# Mutating a minibinder against a Silvanigrella DUF4440 domain-containing protein

Target sequence: MTENLKLIEHIKGLEERLLQPFVRCSKKELETLLAEEFIEYASSGHIFNKLEIINALLEEVEVHYKLEKFNINKMSEEIILANYVAVKNDKFYSLRTSIWKYINDKWQIIFHQGTNCSR

Starting binder: RKRASPDMSNEEFFARRKELNDIIRPINQEMRAVRAALGEGGPIAQRLLRALQARVDVPEEELDEYEPL

All structures and binding outcomes here were computed predictions, not measurements.

## Mutant 1

The binder mutations were serine 9 to asparagine, phenylalanine 14 to histidine and aspartate 64 to methionine. On the target, Ser9 had grazed His46, Phe14 had packed against Phe48, Glu52 and Ala56, and Asp64 had formed a salt bridge with Lys88 beside Phe92.

The mutant came out behind the starting design in the prediction. His14 hydrogen-bonded to the target's Ile47 backbone but lost Ala56, while Met64 kept only packing contacts. Poorer nonpolar coverage or the missing salt bridge may have been responsible.

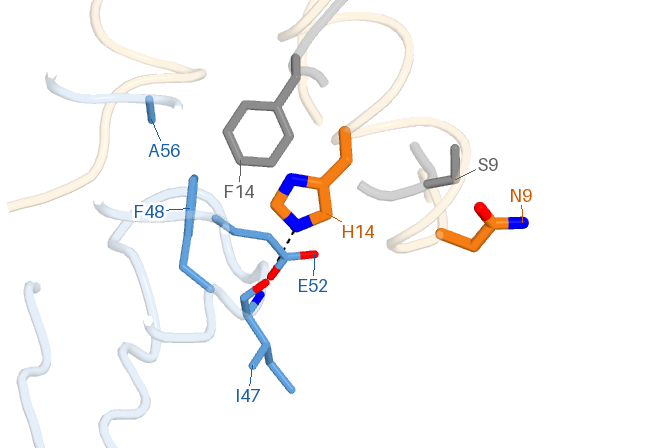
Phenylalanine 14 to histidine and serine 9 to asparagine near target Ile47, Phe48, Glu52 and Ala56, with old side chains gray, new ones orange and target residues blue. Throughout, dashed lines are the polar contacts of just the one model drawn; the discussion ignores those that don't recur across predictions.

## Mutant 2

Serine 5 to tyrosine, arginine 17 to lysine and glutamate 60 to isoleucine came next. Ser5 had made a backbone hydrogen bond to target His46. Arg17 had bonded to the target's Ala56 backbone and paired with its Glu60. The binder's own Glu60 had contacted target Lys91 and Phe92.

Predicted binding was worse. Lys17 kept its salt bridge, but the mutated residues gave up their bonds to target His46, Ala56 and Lys91, losses that plausibly added up.

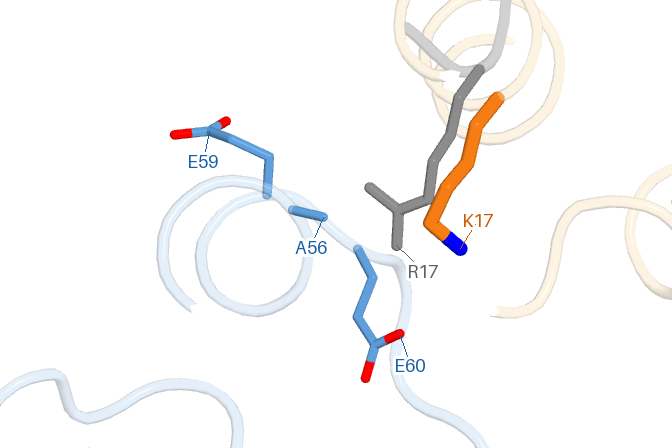
Arginine 17 to lysine beside target Ala56, Glu59 and Glu60.

## Mutant 3

This mutant combined proline 6 to serine, phenylalanine 14 to histidine and glutamate 60 to aspartate. Pro6 had skimmed target residues 44 to 46, Phe14 had covered target Phe48, and binder Glu60 had reached target Lys91.

It fell far behind in the prediction, with no reliable binding arrangement. As in mutant 1, a polar ring may have suited position 14 poorly.

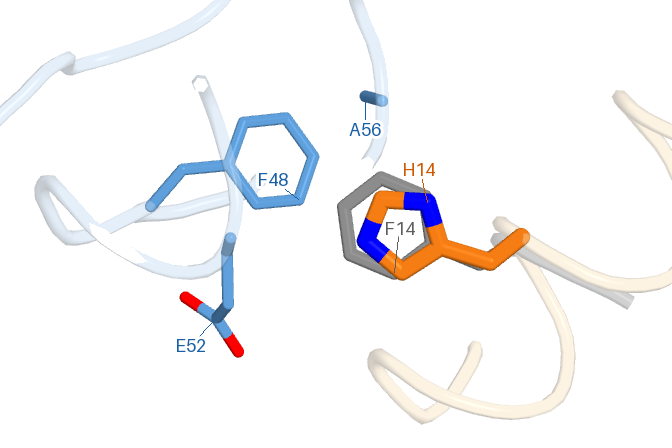
Phenylalanine 14 to histidine, overlaid on the earlier pose near target Phe48, Glu52 and Ala56.

## Mutant 4

The mutations were serine 9 to glutamate, asparagine 10 to phenylalanine and arginine 25 to glutamate. Ser9 had made little contact, Asn10 had touched target Ile47, Phe48 and Glu52, and Arg25 had engaged the target's Glu59 backbone and Val61.

The mutant was predicted to bind far worse and could not be placed confidently. Phe10 may have been too bulky, and the new acids may have been repelled by nearby target glutamates.

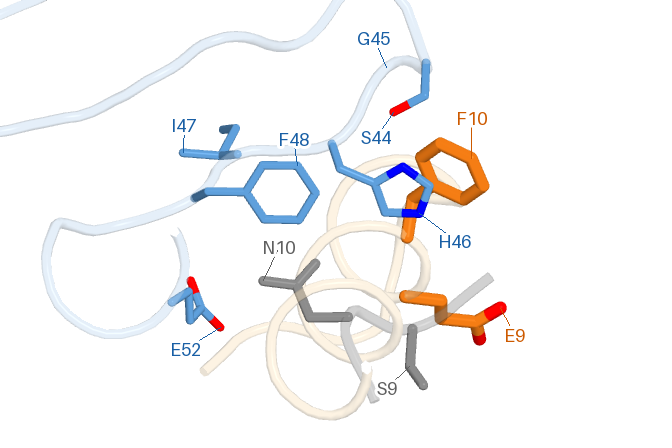
Asparagine 10 to phenylalanine and serine 9 to glutamate, overlaid on the earlier pose near target His46, Phe48 and Glu52.

## Mutant 5

The first helix received phenylalanine 14 to leucine, arginine 17 to histidine and asparagine 21 to serine. The original residues had lined the target from Phe48 to Val61, with Asn21 bonding to the Glu59 backbone.

The prediction put this mutant far behind and left its position uncertain. Shortening three side chains together may have loosened the helix's fit.

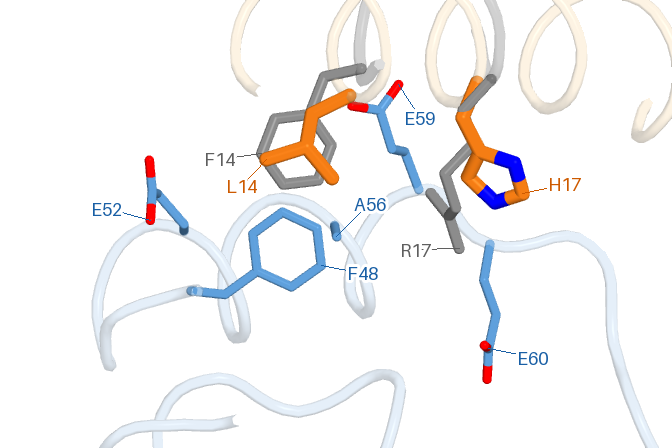
Arginine 17 to histidine and phenylalanine 14 to leucine, overlaid on the earlier pose near target Phe48, Ala56 and Glu60.

## Mutant 6

Phenylalanine 14 to tryptophan accompanied lysine 18 to asparagine and leucine 69 to tryptophan. Phe14 had rested on target Phe48, and Lys18 had brushed target Glu59. The terminal Leu69 had packed against target His112, with backbone bonds to Arg24, Glu40 and Tyr65.

Binding was predicted to be far worse, and no dependable pose emerged. Either tryptophan could have overfilled its site.

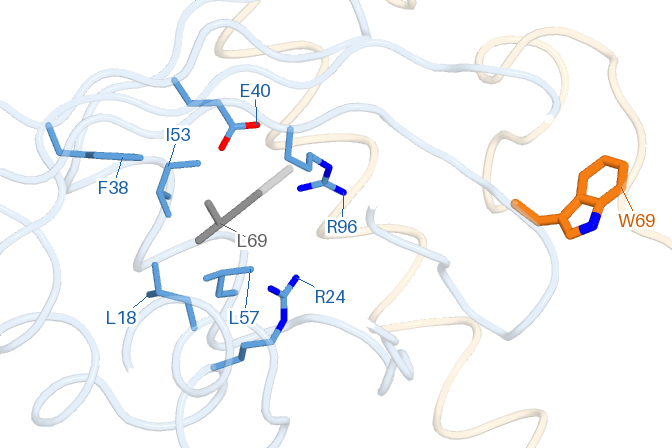
Leucine 69 to tryptophan, overlaid on the earlier pose among target Leu18, Arg24, Glu40 and Ile53.

## Mutant 7

Arginine 17 to asparagine was paired with glutamate 60 to aspartate. The old residues had formed salt bridges with target Glu60 and Lys91, respectively.

The pair came out far behind in the prediction, without a trustworthy pose. Short polar side chains may have suited these sites poorly, though neither mutation was tested alone.

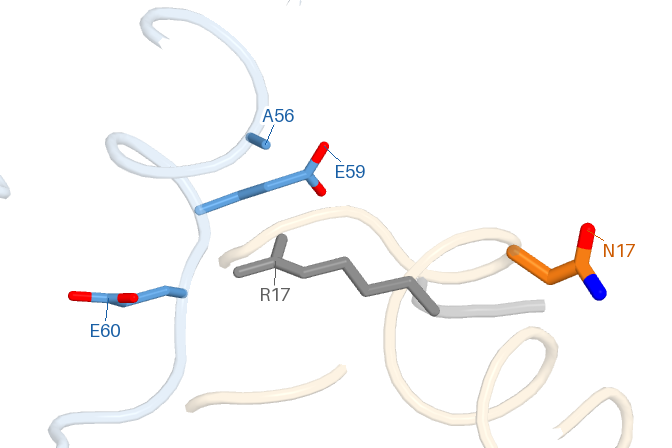
Arginine 17 to asparagine, overlaid on the earlier pose beside target Ala56, Glu59 and Glu60.

## Mutant 8

Here the mutations were serine 9 to lysine, asparagine 10 to aspartate and glutamate 60 to asparagine. Ser9 had lain near target His46, Asn10 had hydrogen-bonded to target Glu52, and binder Glu60 had paired with target Lys91.

The mutant was predicted to bind worse. Lys9 found no lasting partner, and Asn60 retained only target Phe92. Asp10 sat close to target Glu52, probably turning an attraction into repulsion.

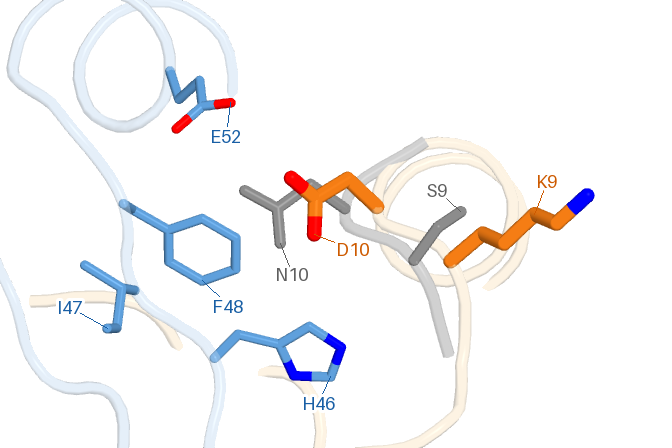
Asparagine 10 to aspartate and serine 9 to lysine near target His46, Ile47, Phe48 and Glu52.

## Mutant 9

This mutant carried arginine 17 to methionine, arginine 25 to phenylalanine and leucine 69 to tryptophan. The arginines had bonded to the target backbone at Ala56 and Glu59, and Leu69 had met target His112.

It finished far behind in the prediction, with no convincing placement. Trp69, shared with mutant 6, again suggested crowding, although replacing both arginines could also have mattered.

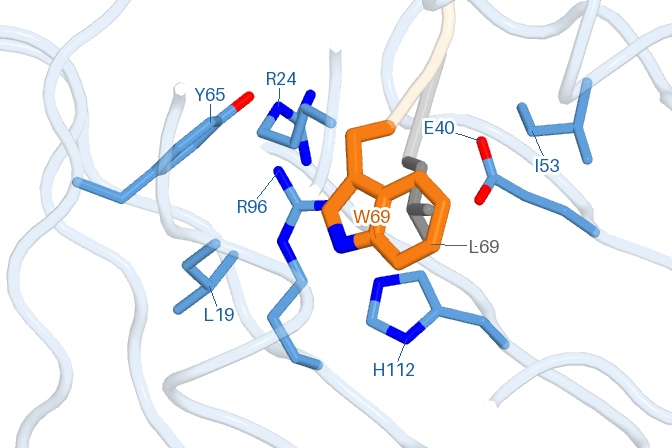
Leucine 69 to tryptophan near target Arg24, Glu40, Ile53 and His112.

## Mutant 10

Arginine 17 to asparagine was combined with proline 68 to methionine. Arg17 had engaged target Ala56 and Glu60, while Pro68 had packed against target Phe48 and Ile53.

Predicted binding was far worse, and the pose was unresolved. Mutant 7 had also contained Asn17, making it a suspect and leaving methionine's effect unknown.

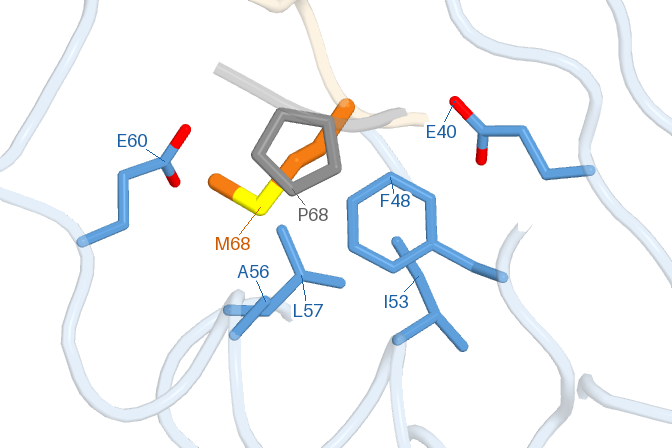
Proline 68 to methionine near target Phe48, Ile53, Ala56 and Leu57.

## Mutant 11

The mutations were arginine 1 to glutamine and proline 68 to isoleucine. Arg1 had lacked a stable partner, and Pro68 had touched target Phe48 and Ile53.

This mutant came out far ahead in the prediction and became the best design so far. Ile68 extended the packing to target Ala56 and Leu57 and made a backbone hydrogen bond to target Arg24. Since Gln1 stayed clear of the interface, the likelier cause was isoleucine filling the hydrophobic patch more fully.

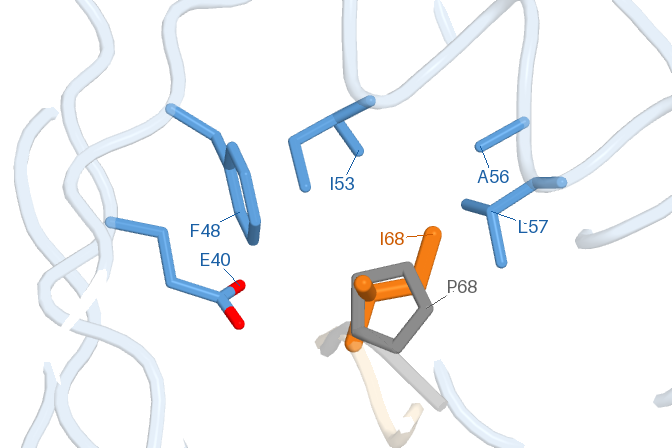
Proline 68 to isoleucine among target Phe48, Ile53, Ala56 and Leu57.

## Mutant 12

With Gln1 and Ile68 carried forward, the mutations were arginine 17 to histidine, glutamate 67 to isoleucine and leucine 69 to valine. On the target, Arg17 had paired with Glu60, Glu67 had engaged Tyr65, Lys88 and Arg96, and Leu69 had packed against Ile53 and His112.

The mutant was predicted to bind far worse than mutant 11, and its placement was unreliable. Removing an acid from between basic residues was probably costly, and valine may have underfilled the terminal site.

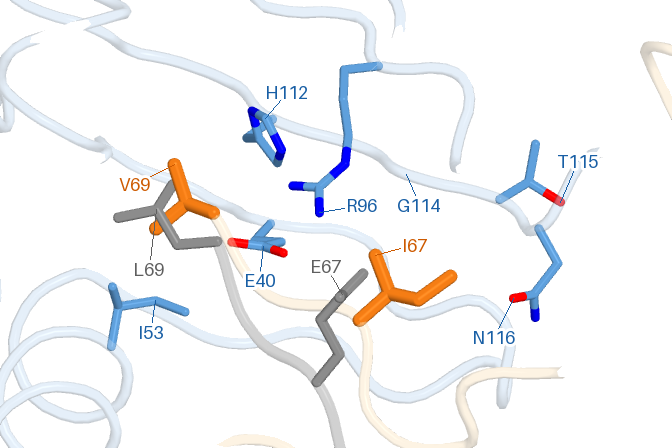
Leucine 69 to valine and glutamate 67 to isoleucine near target Ile53, Arg96 and His112.

## Mutant 13

Serine 5 to histidine joined glutamate 61 to tryptophan and leucine 69 to glutamate. Ser5 had grazed target His46, Glu61 had contacted target Lys91 and Phe92, and Leu69 had lain against target Ile53 and His112.

The prediction placed it far behind the best design so far. His5 lost contact, Trp61 lost the salt bridge, and Glu69 left target Ile53 while sitting close to target Glu40. Charge repulsion in a site suited to leucine probably contributed.

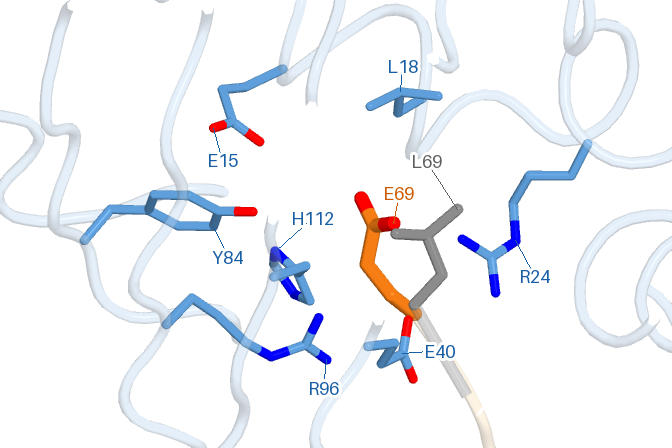
Leucine 69 to glutamate near target Arg24, Glu40, Arg96 and His112.

## Mutant 14

The mutations were arginine 17 to leucine and glutamate 60 to glutamine. Their predecessors had formed salt bridges with target Glu60 and Lys91, respectively.

The mutant came out about level in the prediction, so mutant 11 was retained. Leu17 only brushed target Ala56, and Gln60 only brushed target Asn89. Those salt bridges therefore seemed dispensable here, and their loss alone might not have explained the earlier setbacks.

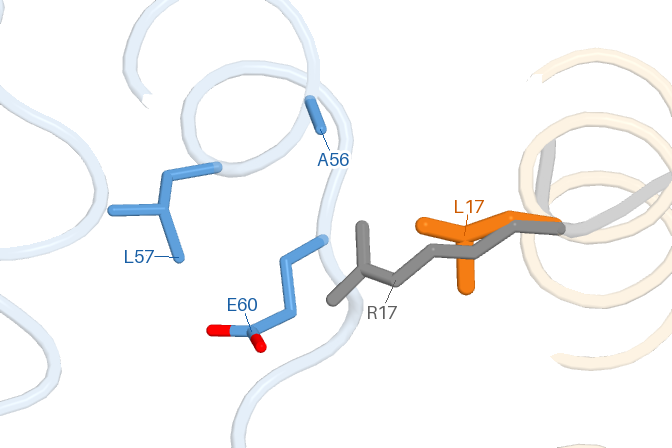
Arginine 17 to leucine beside target Ala56, Leu57 and Glu60.

## Mutant 15

This mutant combined phenylalanine 13 to histidine, arginine 17 to tyrosine and asparagine 28 to glutamate. On the target, Phe13 had covered Ser44, His46 and Phe48, Arg17 had engaged Ala56 and Glu60, and Asn28 had skimmed Val61.

It was predicted to bind far worse. Yet His13 and Tyr17 hydrogen-bonded to target Ser44 and Glu60, respectively, and kept much of the packing, while Glu28 had no stable partner. The contacts did not readily explain so large a drop.

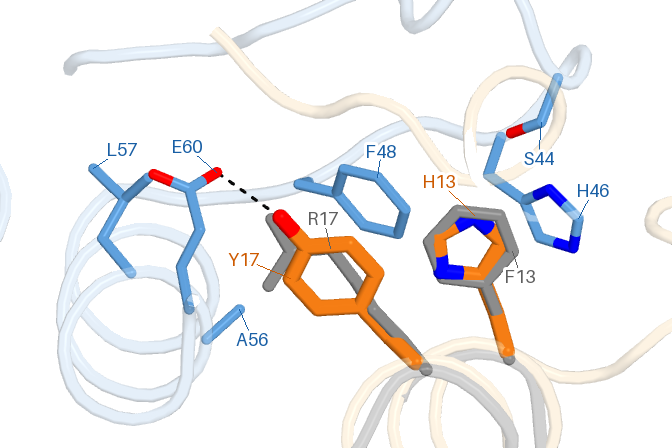
Arginine 17 to tyrosine and phenylalanine 13 to histidine near target Ser44, Phe48, Ala56 and Glu60.

## Mutant 16

The mutations were asparagine 10 to alanine, methionine 31 to lysine and proline 59 to valine. Only Asn10 had held steady contacts, bonding to target Ile47 and Glu52 and packing against Phe48.

The mutant came out ahead of mutant 11 in the prediction, and its mutations were kept. Ala10 retained only the packing, and neither Lys31 nor Val59 engaged the target. Elsewhere, binder Asp57 gained a salt bridge with target Lys91. Alanine's helix preference or an indirect shift may have helped, but no single mutation could be credited.

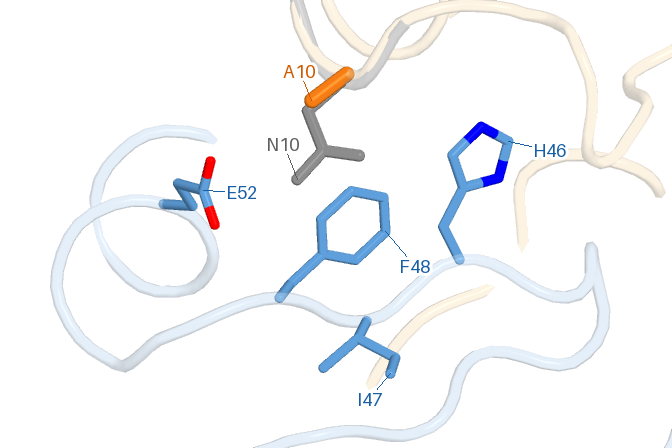
Asparagine 10 to alanine near target His46, Ile47, Phe48 and Glu52.

## What the predictions favored

Mutant 16 was the best overall, predicted to bind far better than the starting design through a confidently modeled interface. It carried Gln1, Ala10, Lys31, Val59 and Ile68.

Final binder: QKRASPDMSAEEFFARRKELNDIIRPINQEKRAVRAALGEGGPIAQRLLRALQARVDVVEEELDEYEIL

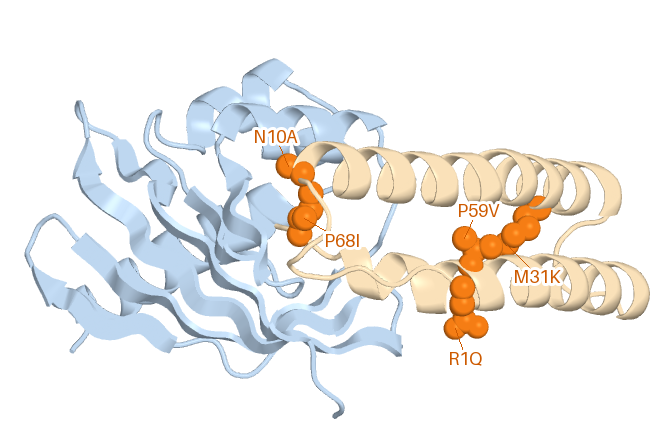
The final complex, with the target pale blue, the binder pale orange and side chains that differ from the start as orange spheres.

The predictions favored medium-sized aliphatic side chains at the binder's tail: Ile68 against target Phe48, Ile53 and Leu57, and Leu69 against target Leu18, Leu34, Ile53 and His112. On the first helix, they favored keeping Phe13 and Phe14 around target Phe48, with a small, neutral residue at position 10. Arg17, Asn21 and Arg25 bonded to the target backbone, although leucine was tolerated at 17. Acidic binder residues at 57, 61, 64 and 67 complemented target Lys88, Lys91 and Arg96.

The changes to avoid, all inferred from combined mutations, were larger, smaller or acidic replacements for Leu69, histidine at 13 or 14, bulk or negative charge at 10, and asparagine or histidine at 17.